Designing a nanobody against the ribosomal processing cysteine protease Prp

Target, Prp from Staphylococcaceae: MVEIEIKKSNINQIERITMRGHADYDVHGQDIVCAGASAVVFGSTNALFELTDGKVSVEQDPNGGYLKIEILEFDERADLILNSMIISLKTIEESYQEYIKISYK

Starting nanobody, numbered sequentially along the chain: QVQLQESGGGLVQPGGSLRLSCAASGFTFDGGAMSWVRQAPGEGREWVSSIWLVTGKGYYADSVKGRFTIARDNVKNTLYLLMDSLKSDDTAVYYCARMADIFEYDSWGQGTQVTVSS

Structure prediction before any mutation:
Amino acid sequence: MVEIEIKKSNINQIERITMRGHADYDVHGQDIVCAGASAVVFGSTNALFELTDGKVSVEQDPNGGYLKIEILEFDERADLILNSMIISLKTIEESYQEYIKISYK
Amino acid sequence: QVQLQESGGGLVQPGGSLRLSCAASGFTFDGGAMSWVRQAPGEGREWVSSIWLVTGKGYYADSVKGRFTIARDNVKNTLYLLMDSLKSDDTAVYYCARMADIFEYDSWGQGTQVTVSS
């Protein structure tokens, strides 16, 4: 299962997104979710770096299966890009509820 | 077939510098990410740095920030790790790896040994 956790500030600005999961390309549905989520996240992260001067931190696990995106200083364009990313991930979740879960903290 | 080959490791004194190279074949640097991961004797793997291949933007673990620089050369199809101000704690086998997605490294090199000792 892909687990996505979103932390927002008290004024509804994205502070952190963490993504966890194990790729299992032998399981139908899990393979689709992993590929779809990866395309969305890589594309959105690239957009952050090309289109914004945002103070963004990205961390990865040495064995895979984890990515953290953290906004260090608010940037309206970065917040918009990340909200677009979340909408895309929710679209995947609607079709694959057994394989992806999005939660707010 | 994706192949990754590290080189440039060696023995260096504390405070010294090394440049690691990772020659890549079987894909182009037009999407995804590549990483440097290290493993010290008797320890688990530790993420060191990653680069988003489209933008060339690098990210670093806190333990190496300000000392290490990740870079790529799209013409040579080669990933680099420039290591400055080396410490004994940096002693490890260094691997390069490709991330085809955010959940899996799908290709690994064989590693190159870096030893920081007086």

None of these binders was made or tested; all structures and binding effects are predictions.

Round 1. What happens to binding with the nanobody changes I102->G/F103->Y/E104->D/Y105->K?

Result: Predicted binding decreases, so the starting design remains the parent sequence. In the binder's CDR3, I102 rests against target V41, F42 and L67, F103 against target G21 and C34, and Y105 along target P62 to G64. The variant cannot be placed reliably. Lost hydrophobic contact is a plausible cause, though no single change can be blamed.

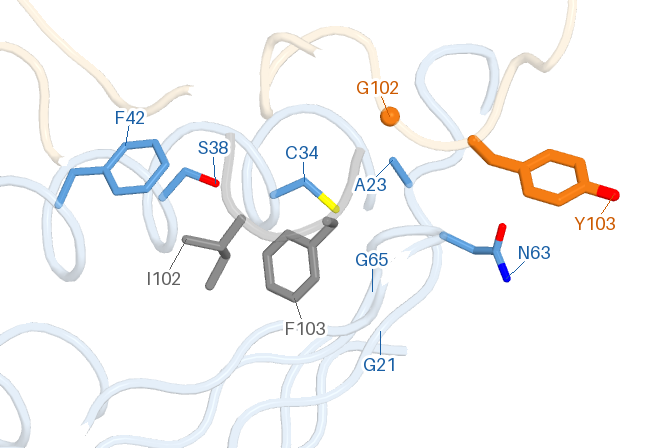
F103->Y/I102->G laid onto the parent's pose, with old side chains gray, new ones orange, and target residues including C34, S38 and F42 blue. Throughout, dashed lines are the polar contacts of just the one model drawn; a bond that most other predictions lack is treated as absent in the text.

Round 2. Does D101->N/I102->V weaken or strengthen binding?

Result: Neither; predicted binding is about steady, and the parent sequence stays. N101 keeps the hydrogen bond to target Y25, suggesting that a negative charge is unnecessary here. The shorter V102 loses target M19 and L67 but keeps target V41 and F42, along with its backbone hydrogen bond to target S38.

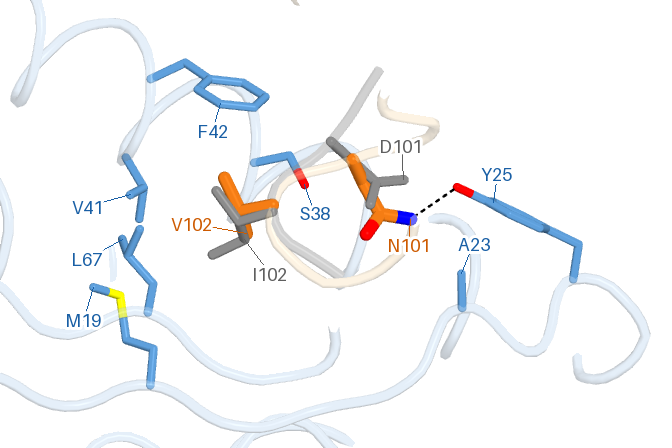
I102->V/D101->N beside target Y25, S38, V41 and F42.

Round 3. Does G31->F give the target a stronger partner than the parent sequence?

Result: Yes, a far stronger predicted partner, which becomes the parent sequence. Glycine at this CDR1 position makes no steady contact, whereas phenylalanine lies against target F42, probably burying more of that hydrophobic ring. Binder W52 also gains a hydrogen bond to target T45.

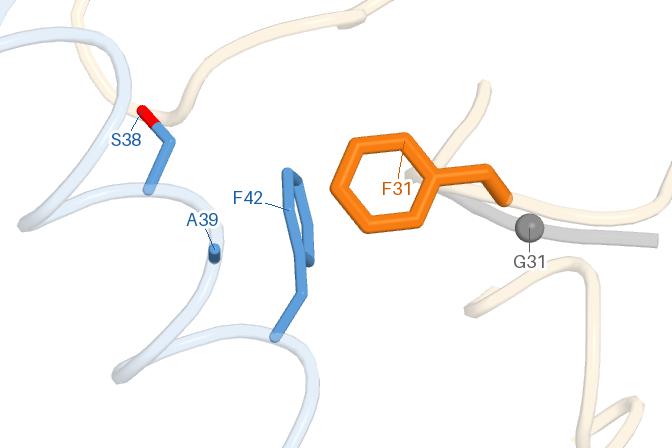
G31->F beside target S38, A39 and F42.

Round 4. What's the binding verdict on S50->P/Y59->R/D101->L/E104->I?

Result: Unfavorable, with much weaker predicted binding. Proline and leucine cannot supply the side-chain hydrogen bonds that S50 and D101 make to target Q60 and Y25, and arginine replaces a CDR2 ring lying against target F49. Any of these could matter, but the variant has no dependable pose to inspect.

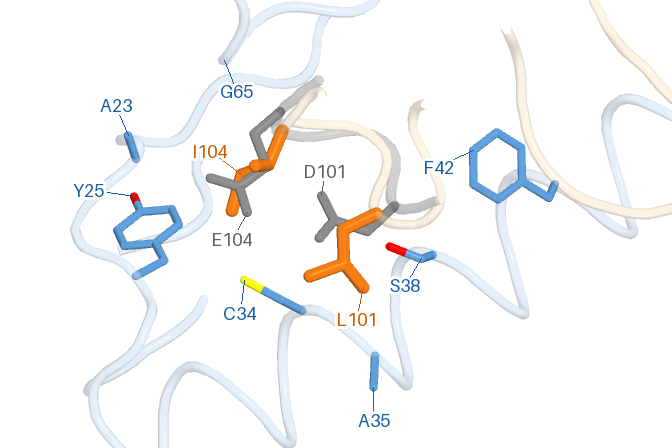
D101->L/E104->I near target A23, Y25 and S38.

Round 5. Evaluate D101->K: better binder, worse binder, or equivalent?

Result: A far worse predicted binder. Lysine still touches target Y25 but loses aspartate's hydrogen bond, and a new bond from binder E104 to that tyrosine does not compensate. Binder A33 and R45 also lose contact with target F42 and P62, respectively. Since neutral asparagine was tolerated, lysine's length or positive charge is the likely problem.

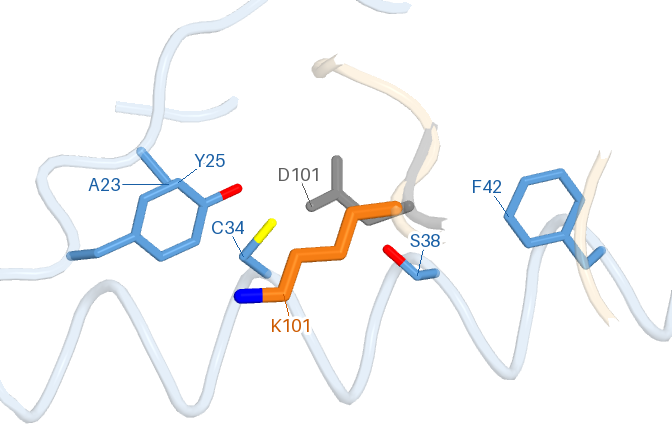
D101->K beside target Y25, C34 and S38.

Round 6. How does binding respond to W52->F/V54->L/D101->N/I102->A?

Result: Predicted binding decreases. In CDR2, W52 hydrogen-bonds to target T45 and reaches target V58 and L67; phenylalanine, smaller and lacking the ring NH, does neither. A102 also falls short of target L67, and L54 finds no steady contact. N101 keeps its bond to target Y25, so thinner packing is a likelier explanation.

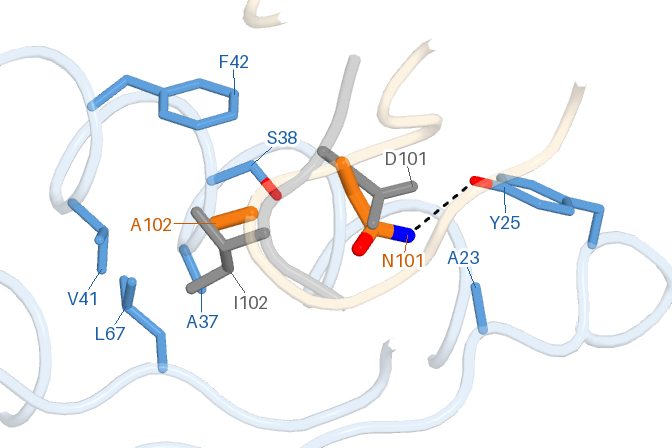
I102->A/D101->N near target Y25, S38, F42 and L67.

Round 7. Does F31->G/F103->R weaken or strengthen binding?

Result: It greatly weakens predicted binding, leaving no reliable pose. Two aromatic rings go at once: F31 from target F42, and F103 from its site among target V2, R20, G21 and C34. The first change undoes the gain of round 3, so arginine's own cost is uncertain.

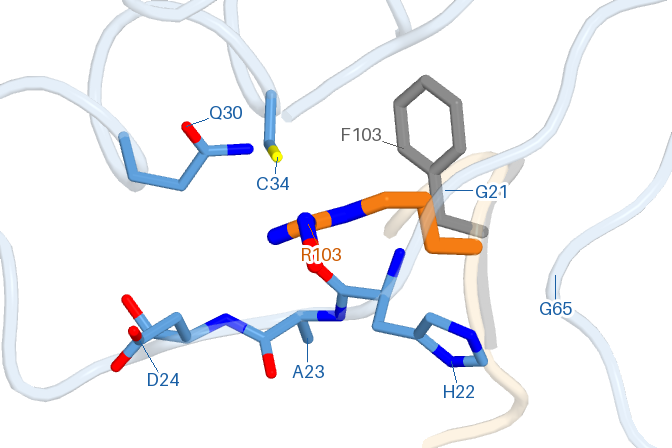
F103->R near target G21, C34 and G65.

Round 8. Does S35->F/S50->D/I102->V/Y105->F give the target a stronger partner?

Result: No, a far weaker one in the prediction, with no trustworthy pose. Both binder serines sit by target Q60, where S50 makes a hydrogen bond, so added bulk and charge may fit poorly. Y105 also loses its hydroxyl beside the target's P62 to G64 loop. Valine at 102 was tolerated earlier and is less suspect.

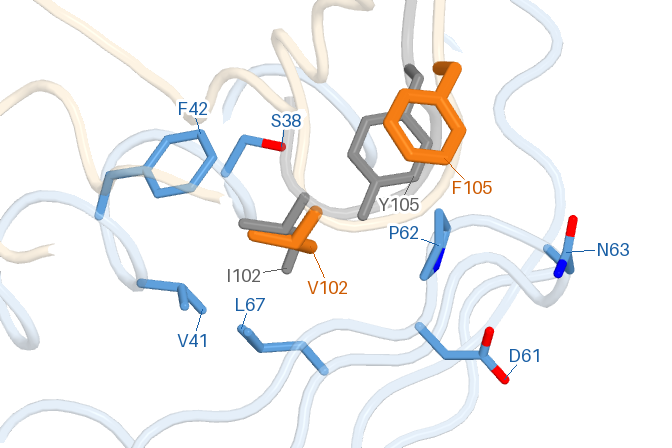
I102->V/Y105->F near target V41, F42, D61 and P62.

Round 9. What's the binding verdict on T55->V/D101->N/I102->V/E104->R?

Result: Favorable, with stronger predicted binding, and all four changes enter the parent sequence. In CDR2, V55 keeps threonine's contacts with target N46 and F49 and adds target E50. The hydrogen bond from position 101 moves from target Y25 to S38, while V102 preserves isoleucine's contacts. R104 gives up target A23 and only grazes target G64 and G65. This round alone cannot assign the credit.

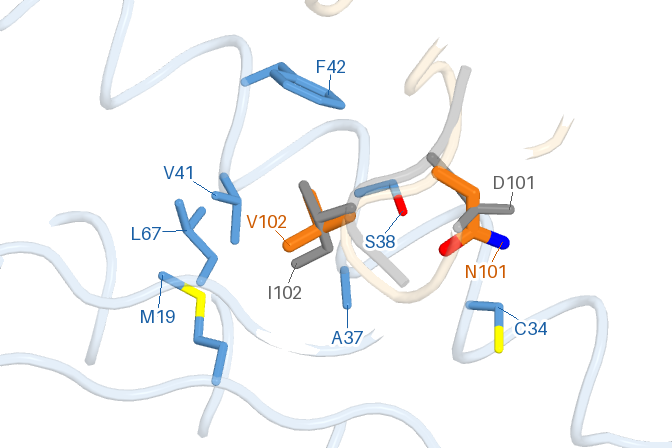
I102->V/D101->N beside target S38, V41, F42 and L67.

Round 10. Evaluate V55->T: better binder, worse binder, or equivalent?

Result: A worse predicted binder. This reversal isolates valine as useful in the parent sequence. Both side chains touch target N46, F49 and E50, so the contacts alone do not explain the difference. A methyl group may simply suit the neighborhood of target F49 better than a hydroxyl.

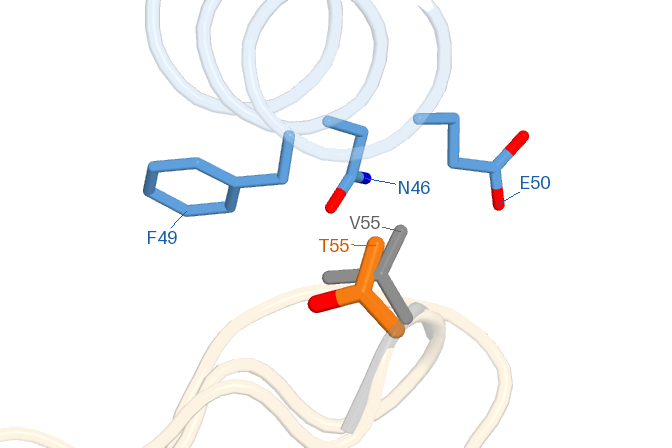
V55->T beside target N46, F49 and E50.

Round 11. What happens to binding with W52->I/V54->N?

Result: Predicted binding decreases. Isoleucine stays against target F42 and T45 but loses tryptophan's hydrogen bond and its reach to target F49, V58 and L67. N54 loses only a glancing contact with target N46. As in round 6, the missing tryptophan is the likelier cause, though it is not changed alone.

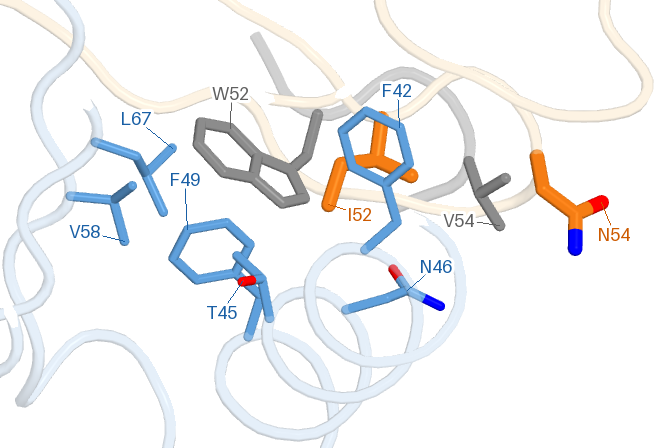
W52->I/V54->N near target F42, T45, N46 and F49.

Round 12. Does Y59->R/N101->H weaken or strengthen binding?

Result: It sharply weakens predicted binding. Y59 spans target F49 and the strand from V56 to V58, whereas arginine retains only target F49. H101 trades the hydrogen bond to target S38 for contact with target C34. Binder framework residue W47 also loses target E59 and Q60, suggesting a wider loosening along that strand.

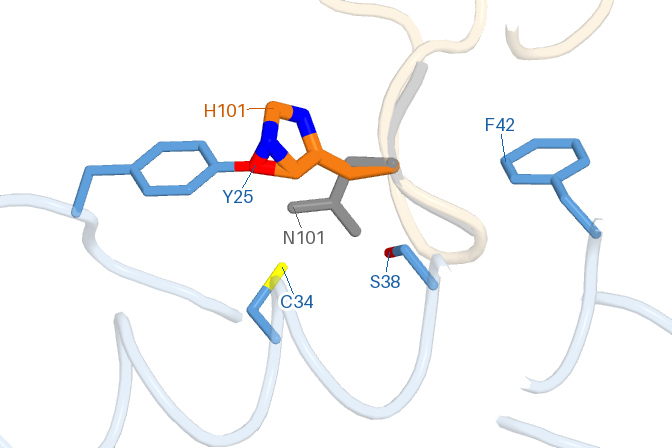
N101->H beside target Y25, C34 and S38.

Round 13. Does M99->Q/A100->D give the target a stronger partner?

Result: Yes, a stronger predicted partner, and both CDR3 changes join the parent sequence. M99 leans on target F42 and Q60; glutamine, similar in length but polar, hydrogen-bonds to target Q60, while binder S35 loses its own bond there. Position 100 only brushes the target before and after. The new pairing of amides may explain the gain, but neither change is isolated.

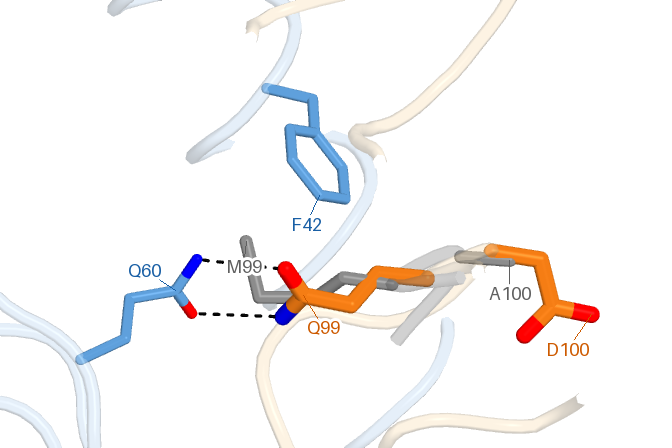
M99->Q/A100->D beside target F42 and Q60.

Round 14. What's the binding verdict on G32->I/S50->H/W52->L/V102->N?

Result: Unfavorable, with far weaker predicted binding and no credible placement. The changes remove the serine bonded to target Q60 and the tryptophan bonded to target T45. They also add bulk near target F42 and put a polar amide where valine meets target V41, F42 and L67. Several penalties may be adding up.

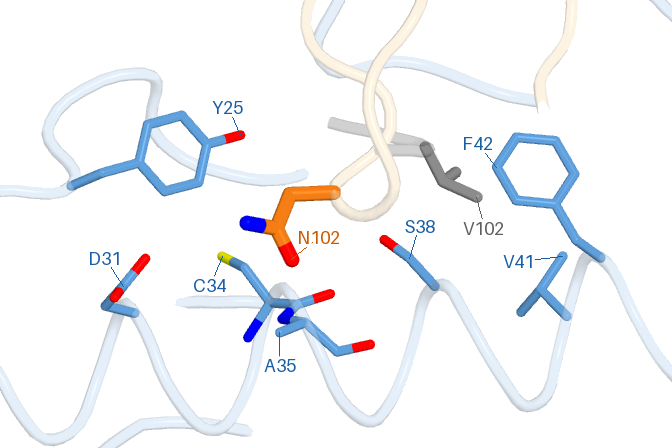
V102->N laid onto the parent's pose, near target S38, V41 and F42.

Round 15. Evaluate V55->H/K57->W: better binder, worse binder, or equivalent?

Result: A much worse predicted binder. H55 gains a hydrogen bond to target E50 but leaves target F49, which W57 touches just as lysine does. Binder W52 loses target F49 and V58, and binder Y59 loses target V56. The two larger rings may be crowding their CDR2 neighbors.

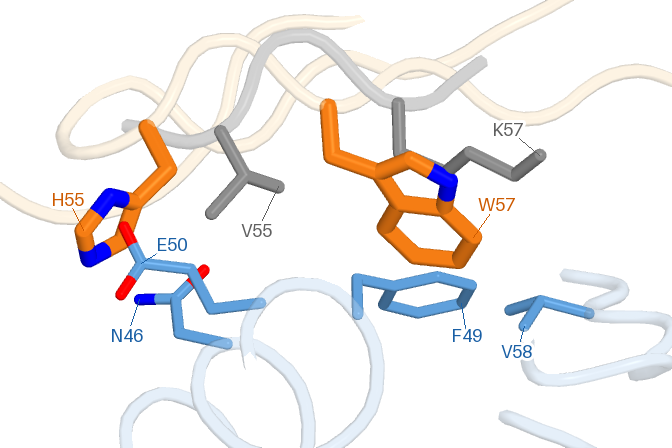
V55->H/K57->W beside target N46, F49, E50 and V58.

Round 16. How does binding respond to R104->Y/Y105->D?

Result: Predicted binding drops steeply, and the pose becomes uncertain. In the parent sequence, R104 rests on target Y25, while Y105 lies along target P62 to G64 and hydrogen-bonds to the backbone of target D61. A short, charged aspartate probably cannot replace that tyrosine, though the change at 104 may contribute.

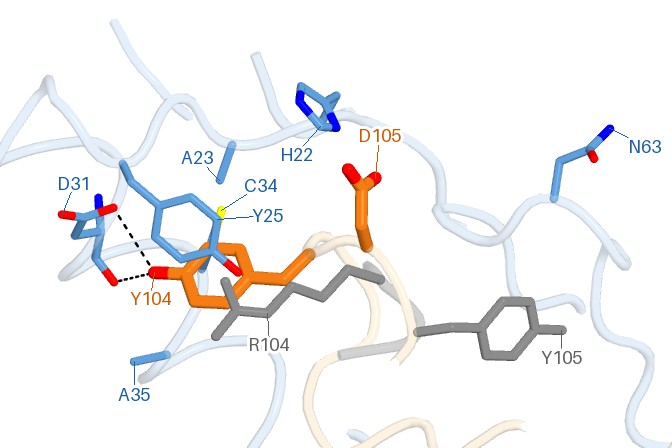
R104->Y/Y105->D near target A23, Y25 and N63.

Round 17. Does A33->M weaken or strengthen binding?

Result: It greatly weakens predicted binding. Methionine at this CDR1 position keeps alanine's contact with target F42 and adds target Q60, to which binder S35 regains a hydrogen bond. Binder W52, however, loses target L67. These contacts hardly explain so large a drop; the longer side chain may strain a tight space.

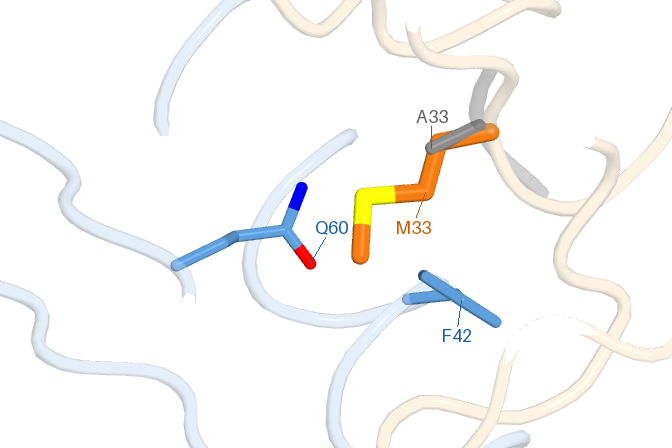
A33->M beside target F42 and Q60.

The best design comes from round 13 and carries G31->F/T55->V/M99->Q/A100->D/D101->N/I102->V/E104->R. It is predicted to bind far better than the starting nanobody, with a confidently modelled interface.

Final sequence: QVQLQESGGGLVQPGGSLRLSCAASGFTFDFGAMSWVRQAPGEGREWVSSIWLVVGKGYYADSVKGRFTIARDNVKNTLYLLMDSLKSDDTAVYYCARQDNVFRYDSWGQGTQVTVSS

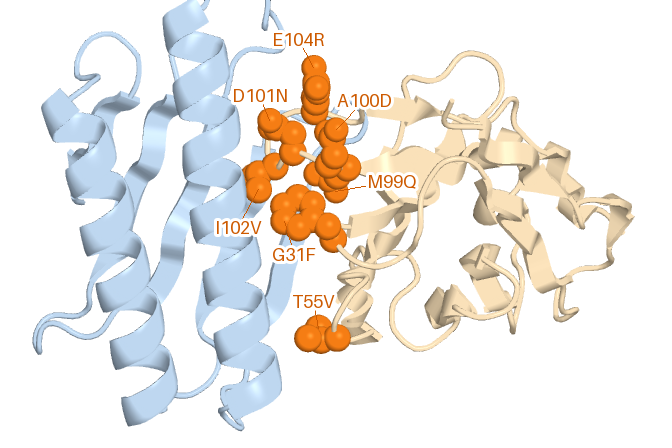
The final complex, with the target pale blue, the binder pale orange, and side chains that differ from the start as orange spheres.

The predictions favor hydrophobic cover along the target helix bearing F42 and F49. On the binder, phenylalanine at 31 and valine at 55 have the clearest support, while grouped changes point to keeping W52, Y59 and valine or isoleucine at 102. They also favor keeping binder F103 against target G21 and C34, and binder Y105 along the target's D61 to G64 loop.

Around that packing, the favored designs use compact or neutral polar groups: binder S50 and probably Q99 toward target Q60, and asparagine or aspartate at 101 toward target Y25 or S38. The predictions argue against lysine at 101, methionine at 33, larger rings at 55 and 57 together, and stripping the aromatic side chains from CDR3.